Shaping a helical minibinder against a CRM domain

An exposed protein surface poses a mixed chemical problem. Hydrophobic side chains lie next to backbone groups and charged residues that are comfortable in water, and a binder that covers the former must compensate for any water it strips from the latter. The site considered here, on a CRM domain-containing protein from Actinomycetota, spreads that mixture over strands, loops and a stretch of helix.

The target sequence is: MSLTGRQIRQLRKIGHHLDPVVIIGKANVGAGTVAQASESLEAHELIKCSVLDTSALTARAAADEVAKSCGAEIVQVIGRRFTLYRRSSRDDIEHIDIS

The starting design, a helical minibinder of 82 residues, is: MRREARRLNRLTQRVADRPARSEEEYERAIRRLERKIEEVRRLLRESGRPNPIAENVIDNAEEGVEIAERRLRRFLEEEANQ

Predicted starting complex, target first:
């Protein structure tokens, strides 16, 4: 299910001030990175990631890989950072309202 | 462990993103990051379990040290050329 343009704009506003919680370095997008991203998405639904200079990936390439591996939507790619969204399956959190 | 891995990750991000304004600031940032790496590494060893998230966080933090050391070297070279 793809996000609409309105939903993406709303998520960008919510995510503007987020600190990155997933860092991508020399190992690029490995199993540890995917596990961390998936766990963070399940807890928060909207996460920011950053790509260190030690990575061979561009931010867009890293975003594509992580989003594909986690089943997440890409909300934004700016500079060396990107923001991902995935609705959490948990019932014990307050879901982000994008309706 | 999860709390400590998140703290190390945030410290890595701060060090990697922010050039320091003096040799002393670079050195302080590097020492702080190195101490936190060793703390998390110790906790990982004591846990006795595989933890791919913590291992990835430690690896990225070590890369943060490398970035900061490179920036310190450039900073000192620029000061010597003034």
């Amino acid at each position: 299910m793809s996000l609409t343009g309105r939903q993406i704009r709303q998520l960008r506003k919510i995510g503007h001030h987020l600190d990155p919680v997933v860092i991508i370095g020399k190992a690029n997008v490995g199993a540890g990175t995917v596990a961390q991203a998936s766990e963070s998405l399940e807890a928060h639904e909207l996460i920011k990631c950053s790509v260190l200079d030690t990575s061979a990936l561009t931010a867009r390439a890293a975003a594509d890989e992580v989003a594909k591996s986690c089943g997440a939507e890409i909300v934004q790619v700016i500079g060396r950072r990107f923001t991902l969204y995935r609705r959490s399956s948990r019932d014990d959190i307050e879901h982000i309202d994008i309706s | 462990m999860r709390r400590e891995a998140r703290r190390l990750n945030r410290l890595t991000q701060r060090v990697a993103d922010r050039p320091a304004r003096s040799e002393e600031e670079y050195e302080r940032a590097i020492r702080r990051l190195e101490r936190k790496i060793e703390e998390v590494r110790r906790l990982l060893r004591e846990s006795g379990r595989p933890n791919p998230i913590a291992e990835n966080v430690i690896d990225n933090a070590e890369e943060g040290v490398e970035i900061a050391e490179r920036r310190l070297r450039r900073f000192l070279e620029e000061e010597a050329n003034q």

All structures and binding effects described here come from computation, with no measurement behind them.

In the starting model, binder helix 1 places Asn9, Thr12 and Gln13 against a patch formed by target Pro20, Val21, Ile23 and Ser50, while its Asp17 pairs with target Arg81. Binder helix 3 runs from Ile53, beside the target helix, to Glu63 and Ile67, beside the target loops that carry Lys26 and Thr54. Every mutation is in the binder, and each mutant is built on and compared with the running best, initially this design.

The p.Glu63Tyr mutant ranks worse. The original glutamate, on helix 3, rests against target Gly25, Lys26 and Thr54 and hydrogen-bonds to the Lys26 backbone and to Thr54. Tyrosine replaces its compact carboxylate with a bulky ring, which may be unable to preserve those bonds. The mutant cannot be placed reliably on the target, so its contacts are unknown.

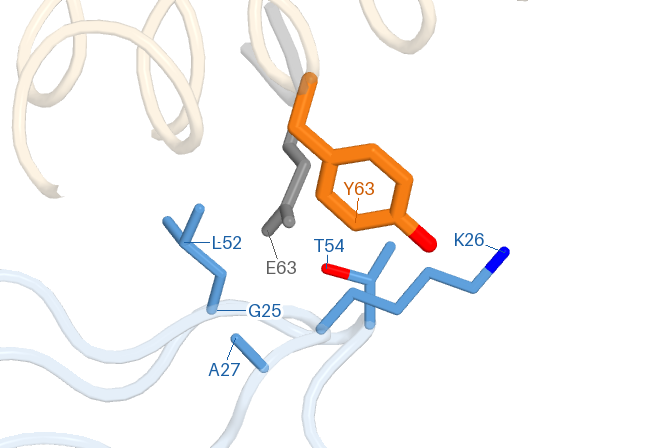
The p.Glu63Tyr mutation, with the old side chain in gray, the new one in orange, and target residues including Gly25, Lys26 and Thr54 in blue. Throughout, dashed lines are the polar contacts of just the one model drawn; some don't hold up in repeat predictions, and the text doesn't count them.

Together, p.Asn9Ile, p.Ile53Thr and p.Glu63Thr are expected to hurt. They alter separate footholds: Asn9 bonds to the backbone of target Val21, Ile53 leans on target Ala35 and Gln36, and Glu63 holds the target loops. No dependable bound arrangement emerges, and the blame cannot be assigned to any one mutation.

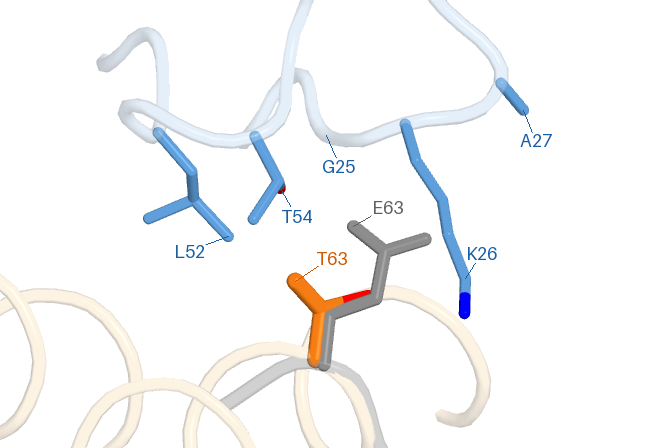
The p.Glu63Thr mutation beside target Gly25, Lys26 and Thr54.

With p.Gln13Leu, on helix 1, the modelled interface improves greatly. Glutamine touches target Pro20 and hydrogen-bonds to Ser50. Leucine gives up that bond but lies against both residues and also reaches target Ile23. A likely explanation is that covering nonpolar surface is worth more here than a hydrogen bond that water could also supply. This mutant becomes the running best.

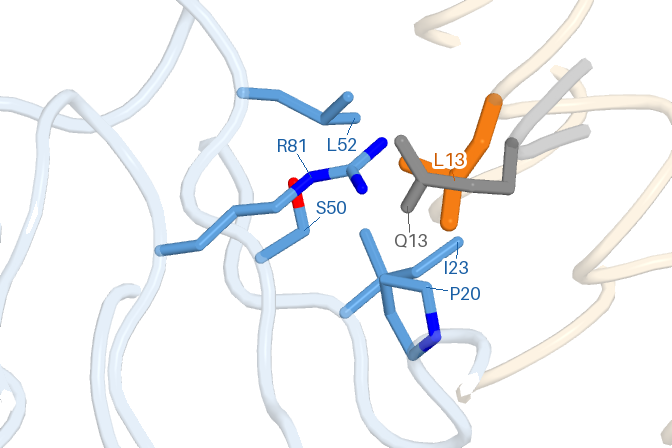
The p.Gln13Leu mutation among target Pro20, Ile23 and Ser50.

The predicted effect of combining p.Pro52Tyr, p.Glu63Ala and p.Glu66Asp, all on helix 3, is negative. Binder position 52 only grazes target Gly32 with either side chain. Ala63 still touches target Thr54 but has none of the glutamate's hydrogen bonds, and the shorter Asp66 lacks the salt bridge that Glu66 makes to target Lys26 in the running best. Binder Leu13 also loses contact with target Ser50. The missing polar contacts are plausible causes, though their shares cannot be separated.

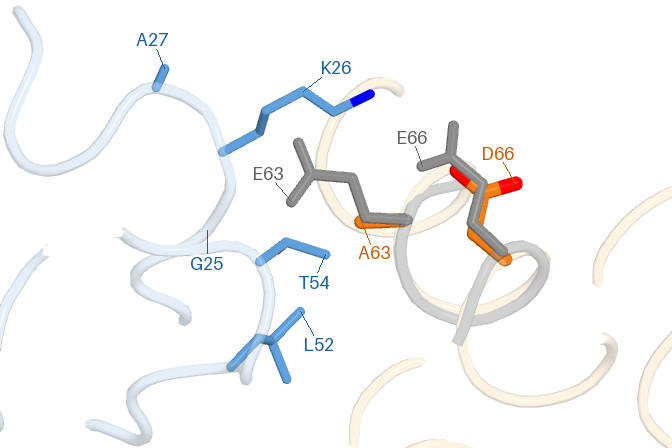
The p.Glu63Ala and p.Glu66Asp mutations near target Gly25, Lys26 and Thr54.

On its own, p.Glu63Phe is expected to reduce affinity sharply. The ring still lies against target Gly25 and Lys26, but it cannot reproduce the hydrogen bonds to the Lys26 backbone and Thr54. Elsewhere, binder Asn56 gains a bond to target Gln36, while Leu13 parts from target Ser50. Covering these loops without satisfying their polar groups appears to be a poor exchange.

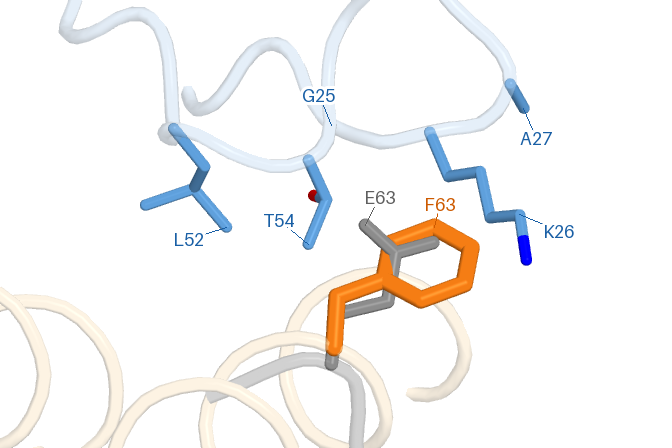
The p.Glu63Phe mutation with target Gly25, Lys26 and Thr54.

A mutant carrying p.Asp17Ser, p.Ile53Ala and p.Glu66Tyr ranks worse. Ser17 loses the salt bridge to target Arg81. Where Ile53 covers Ala35, Gln36 and Glu39 of the target helix, the small alanine merely brushes Gly32. Tyr66 trades the salt bridge to target Lys26 for a glancing contact with Thr54. Each mutation removes an interaction, so any or all could contribute.

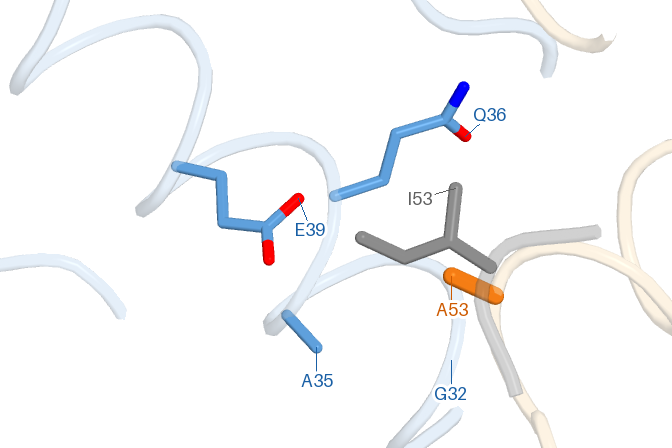
The p.Ile53Ala mutation opposite target Gly32, Ala35, Gln36 and Glu39.

Back on helix 1, p.Asn9Thr is expected to help. Asparagine hydrogen-bonds to the backbone of target Val21 and touches Ile23, whereas threonine sits against both without that bond. Its methyl group may suit these aliphatic neighbours better than an amide does. Changes further away could matter too: binder Asn56 gains a hydrogen bond to target Gln36, and Glu63 loses its packing against target Thr54 while staying bonded to it. Thr9 joins Leu13 in the running best.

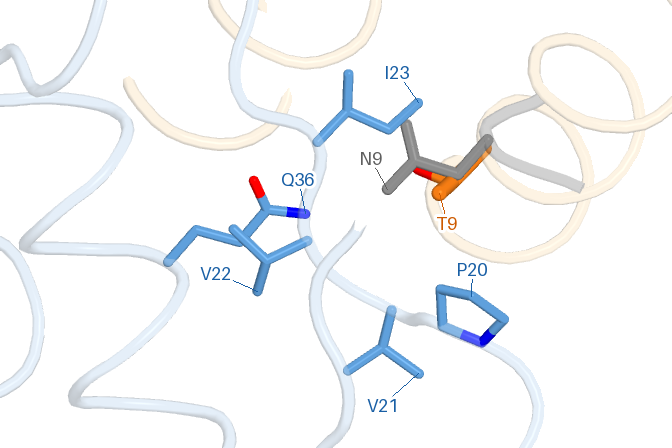
The p.Asn9Thr mutation alongside target Val21, Val22 and Ile23.

The p.Arg71Phe mutant ranks about the same. Arg71, on helix 3, forms a salt bridge with target Asp53, and phenylalanine finds no lasting partner in its place. Binder Arg2 also stops resting against target Glu39. Exposed ion pairs often contribute little because both charges are well hydrated when apart, which may be the case here. The running best keeps Arg71.

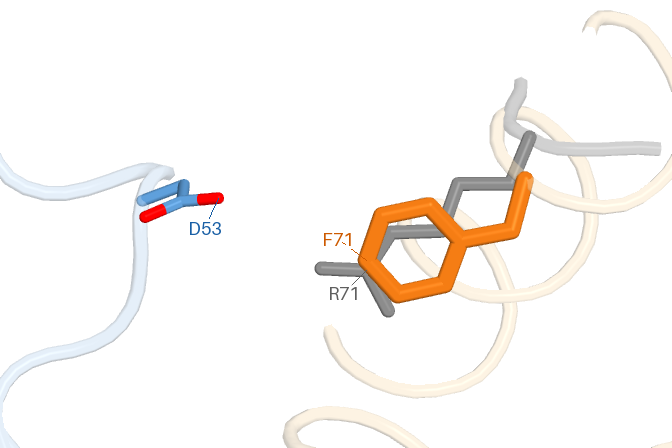
The p.Arg71Phe mutation and target Asp53.

With p.Thr12Ile, the modelled interface deteriorates. Both side chains reach from helix 1 to target Ile23, so the contacts do not explain the difference. Proximity to a hydrophobic target residue is evidently no guarantee that a more hydrophobic side chain will rank better, and Thr12 stays.

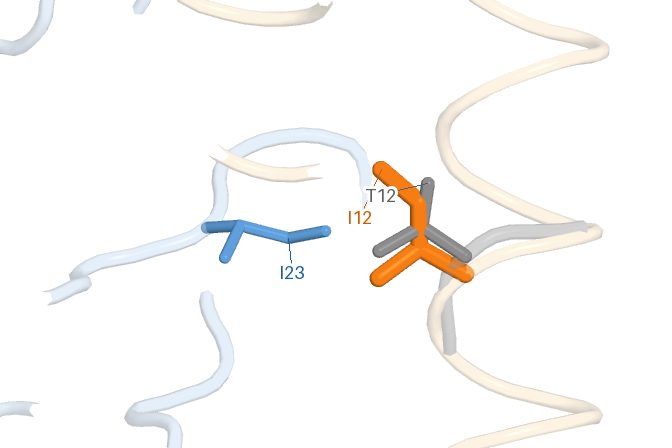
The p.Thr12Ile mutation next to target Ile23.

The predicted effect of p.Glu63Met is strongly negative. Methionine touches target Lys26 and Thr54, but the hydrogen bonds to them disappear, as does the salt bridge from binder Glu66 to target Lys26. This comparison is instructive because methionine is flexible and close to glutamate in size. Bulk might account for the aromatic mutants, but loss of the carboxylate is an explanation that fits all the replacements at this position.

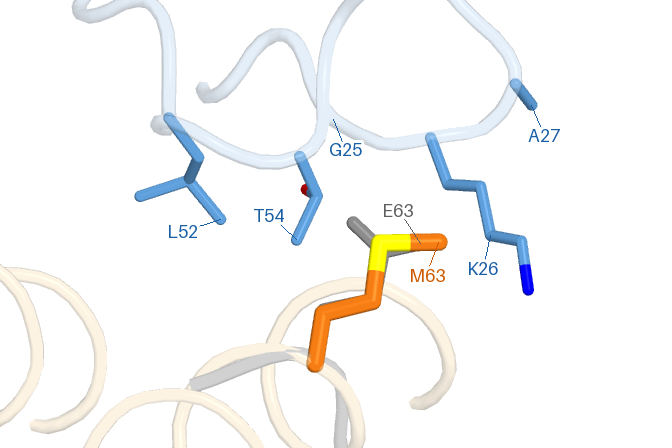
The p.Glu63Met mutation near target Gly25, Lys26 and Thr54.

For p.Glu66Gln, predicted affinity is essentially unchanged. Glutamine keeps the shape of glutamate without its charge, and the salt bridge to target Lys26 gives way to no persistent contact. That bridge therefore seems dispensable, which suggests that its loss is not the main trouble with p.Glu63Met. The running best retains Glu66.

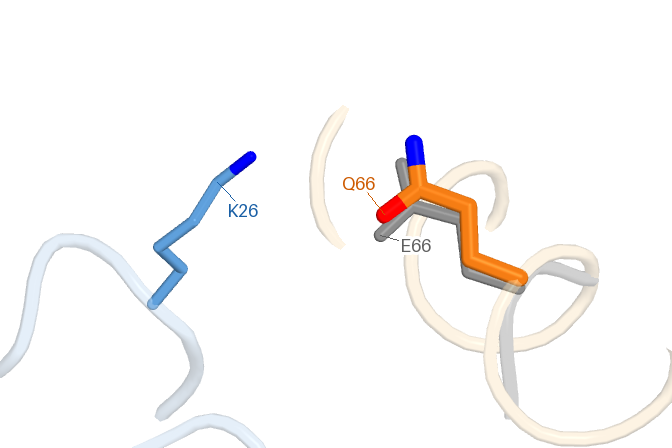
The p.Glu66Gln mutation and target Lys26.

The p.Thr9Leu mutant ranks roughly level with the running best. Leucine keeps the contacts with target Val21 and Ile23 and extends to Val22. Binder Glu63 regains its packing against target Thr54, while Arg2 loses its own against target Glu39. The position apparently tolerates a larger aliphatic group, but the wider contact brings no net gain, and Thr9 is kept.

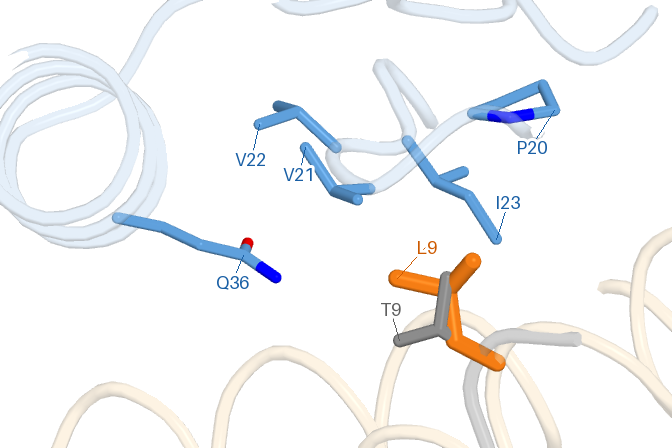
The p.Thr9Leu mutation beside target Val21, Val22 and Ile23.

The combination of p.Thr9Ile, p.Glu39Arg and p.Glu69Lys is expected to enhance affinity. Isoleucine is branched like threonine but wholly nonpolar, and it meets the same target residues, Val21 and Ile23. Binder positions 39, on helix 2, and 69, on helix 3, make no sustained target contact before or after. Some interactions lapse: the packing of binder Arg2 and Asn56 against target Glu39 and Gly32, respectively, and the hydrogen bond from binder Asn60 to the target Ile23 backbone. The gain could reflect a better hydrophobic match, the binder's more positive charge, or both. All three mutations enter the running best.

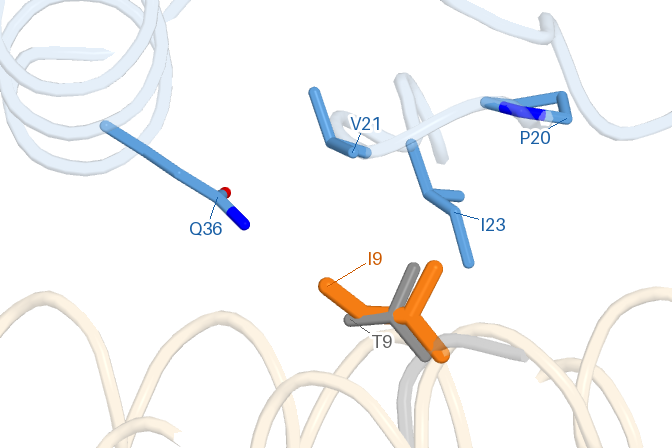
The p.Thr9Ile mutation with target Pro20, Val21 and Ile23.

The p.Ile9His mutant ranks far worse. Isoleucine lies against target Val21 and Ile23, while the histidine version yields no trustworthy placement on the target. A rigid, polar ring probably suits this aliphatic patch poorly, although there are no reliable contacts to confirm it.

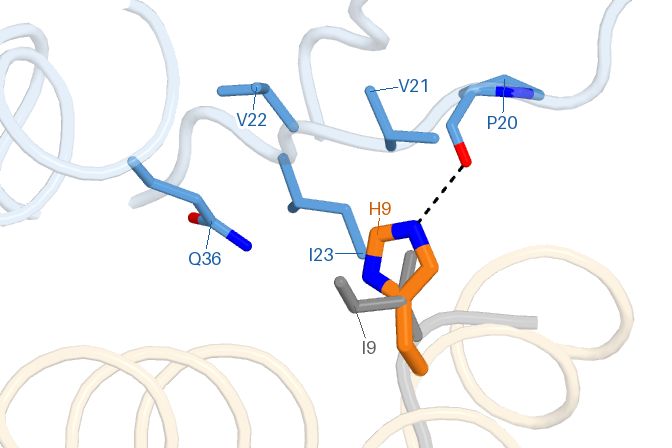
The p.Ile9His mutation near target Val21, Val22 and Ile23.

Further along helix 1, p.Leu13Tyr is expected to hurt. Tyrosine keeps contact with target Pro20, reaches Arg81 and hydrogen-bonds to Asp19, but abandons leucine's contacts with target Ile23 and Ser50. Like glutamine at this position, it offers a hydrogen bond, misses Ile23 and ranks below leucine. That pattern suggests that a snug nonpolar fit is what counts here.

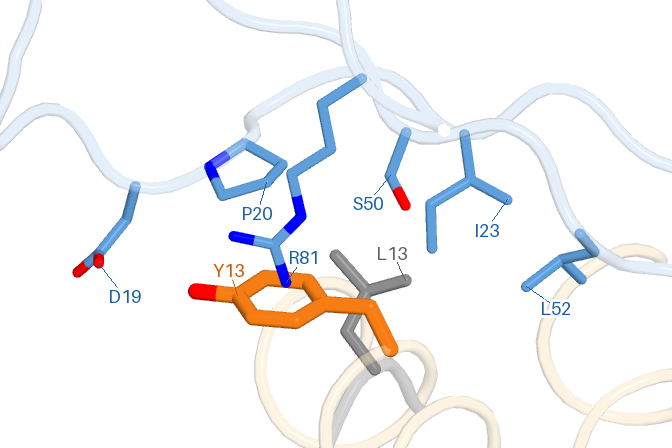
The p.Leu13Tyr mutation among target Asp19, Pro20, Ile23, Ser50 and Arg81.

With p.Ile9Phe, the modelled interface deteriorates severely. Phenylalanine adds target Pro20 and Val22 to the existing contacts with Val21 and Ile23, yet binder Leu13, one helical turn away, loses its contact with target Ser50. The ring may be too bulky for the helix to seat properly. Since leucine is tolerated here and histidine also fares badly, shape seems to matter as well as hydrophobicity.

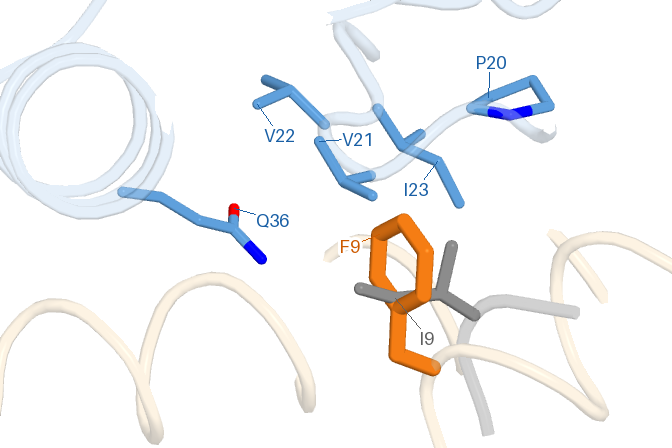
The p.Ile9Phe mutation alongside target Pro20, Val21, Val22 and Ile23.

The best design overall carries p.Asn9Ile, p.Gln13Leu, p.Glu39Arg and p.Glu69Lys relative to the start. It ranks far better than the starting design, and its interface is predicted with confidence.

Its sequence is: MRREARRLIRLTLRVADRPARSEEEYERAIRRLERKIERVRRLLRESGRPNPIAENVIDNAEEGVEIAKRRLRRFLEEEANQ

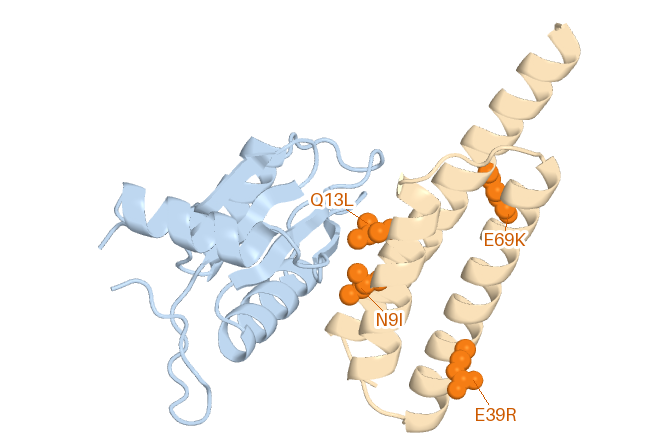
The whole final complex, with the target in pale blue, the binder in pale orange and the side chains that differ from the start as orange spheres.

The predictions favor a binder that brings aliphatic side chains to target Pro20, Val21 and Ile23. Leucine at binder position 13 gives the clearest gain and outranks both glutamine and tyrosine. Position 9 prefers a branched, nonaromatic residue: threonine and leucine are comparable, and isoleucine appears in the best design, though its own contribution is not isolated. Aromatic rings are best avoided at both positions, as is isoleucine in place of Thr12.

On helix 3, the predictions favor keeping glutamate at binder position 63, where it can hydrogen-bond to the target Lys26 backbone and Thr54. Every mutant that replaces it ranks worse, and phenylalanine and methionine are especially costly. Binder Asp17, paired with target Arg81, and Ile53, against the target helix, are prudent to retain, although they are only changed alongside other residues. Binder Arg2, Asn60 and Ile67 also contact the target but are untested, while the salt bridges from Glu66 and Arg71 can each be given up with little predicted effect.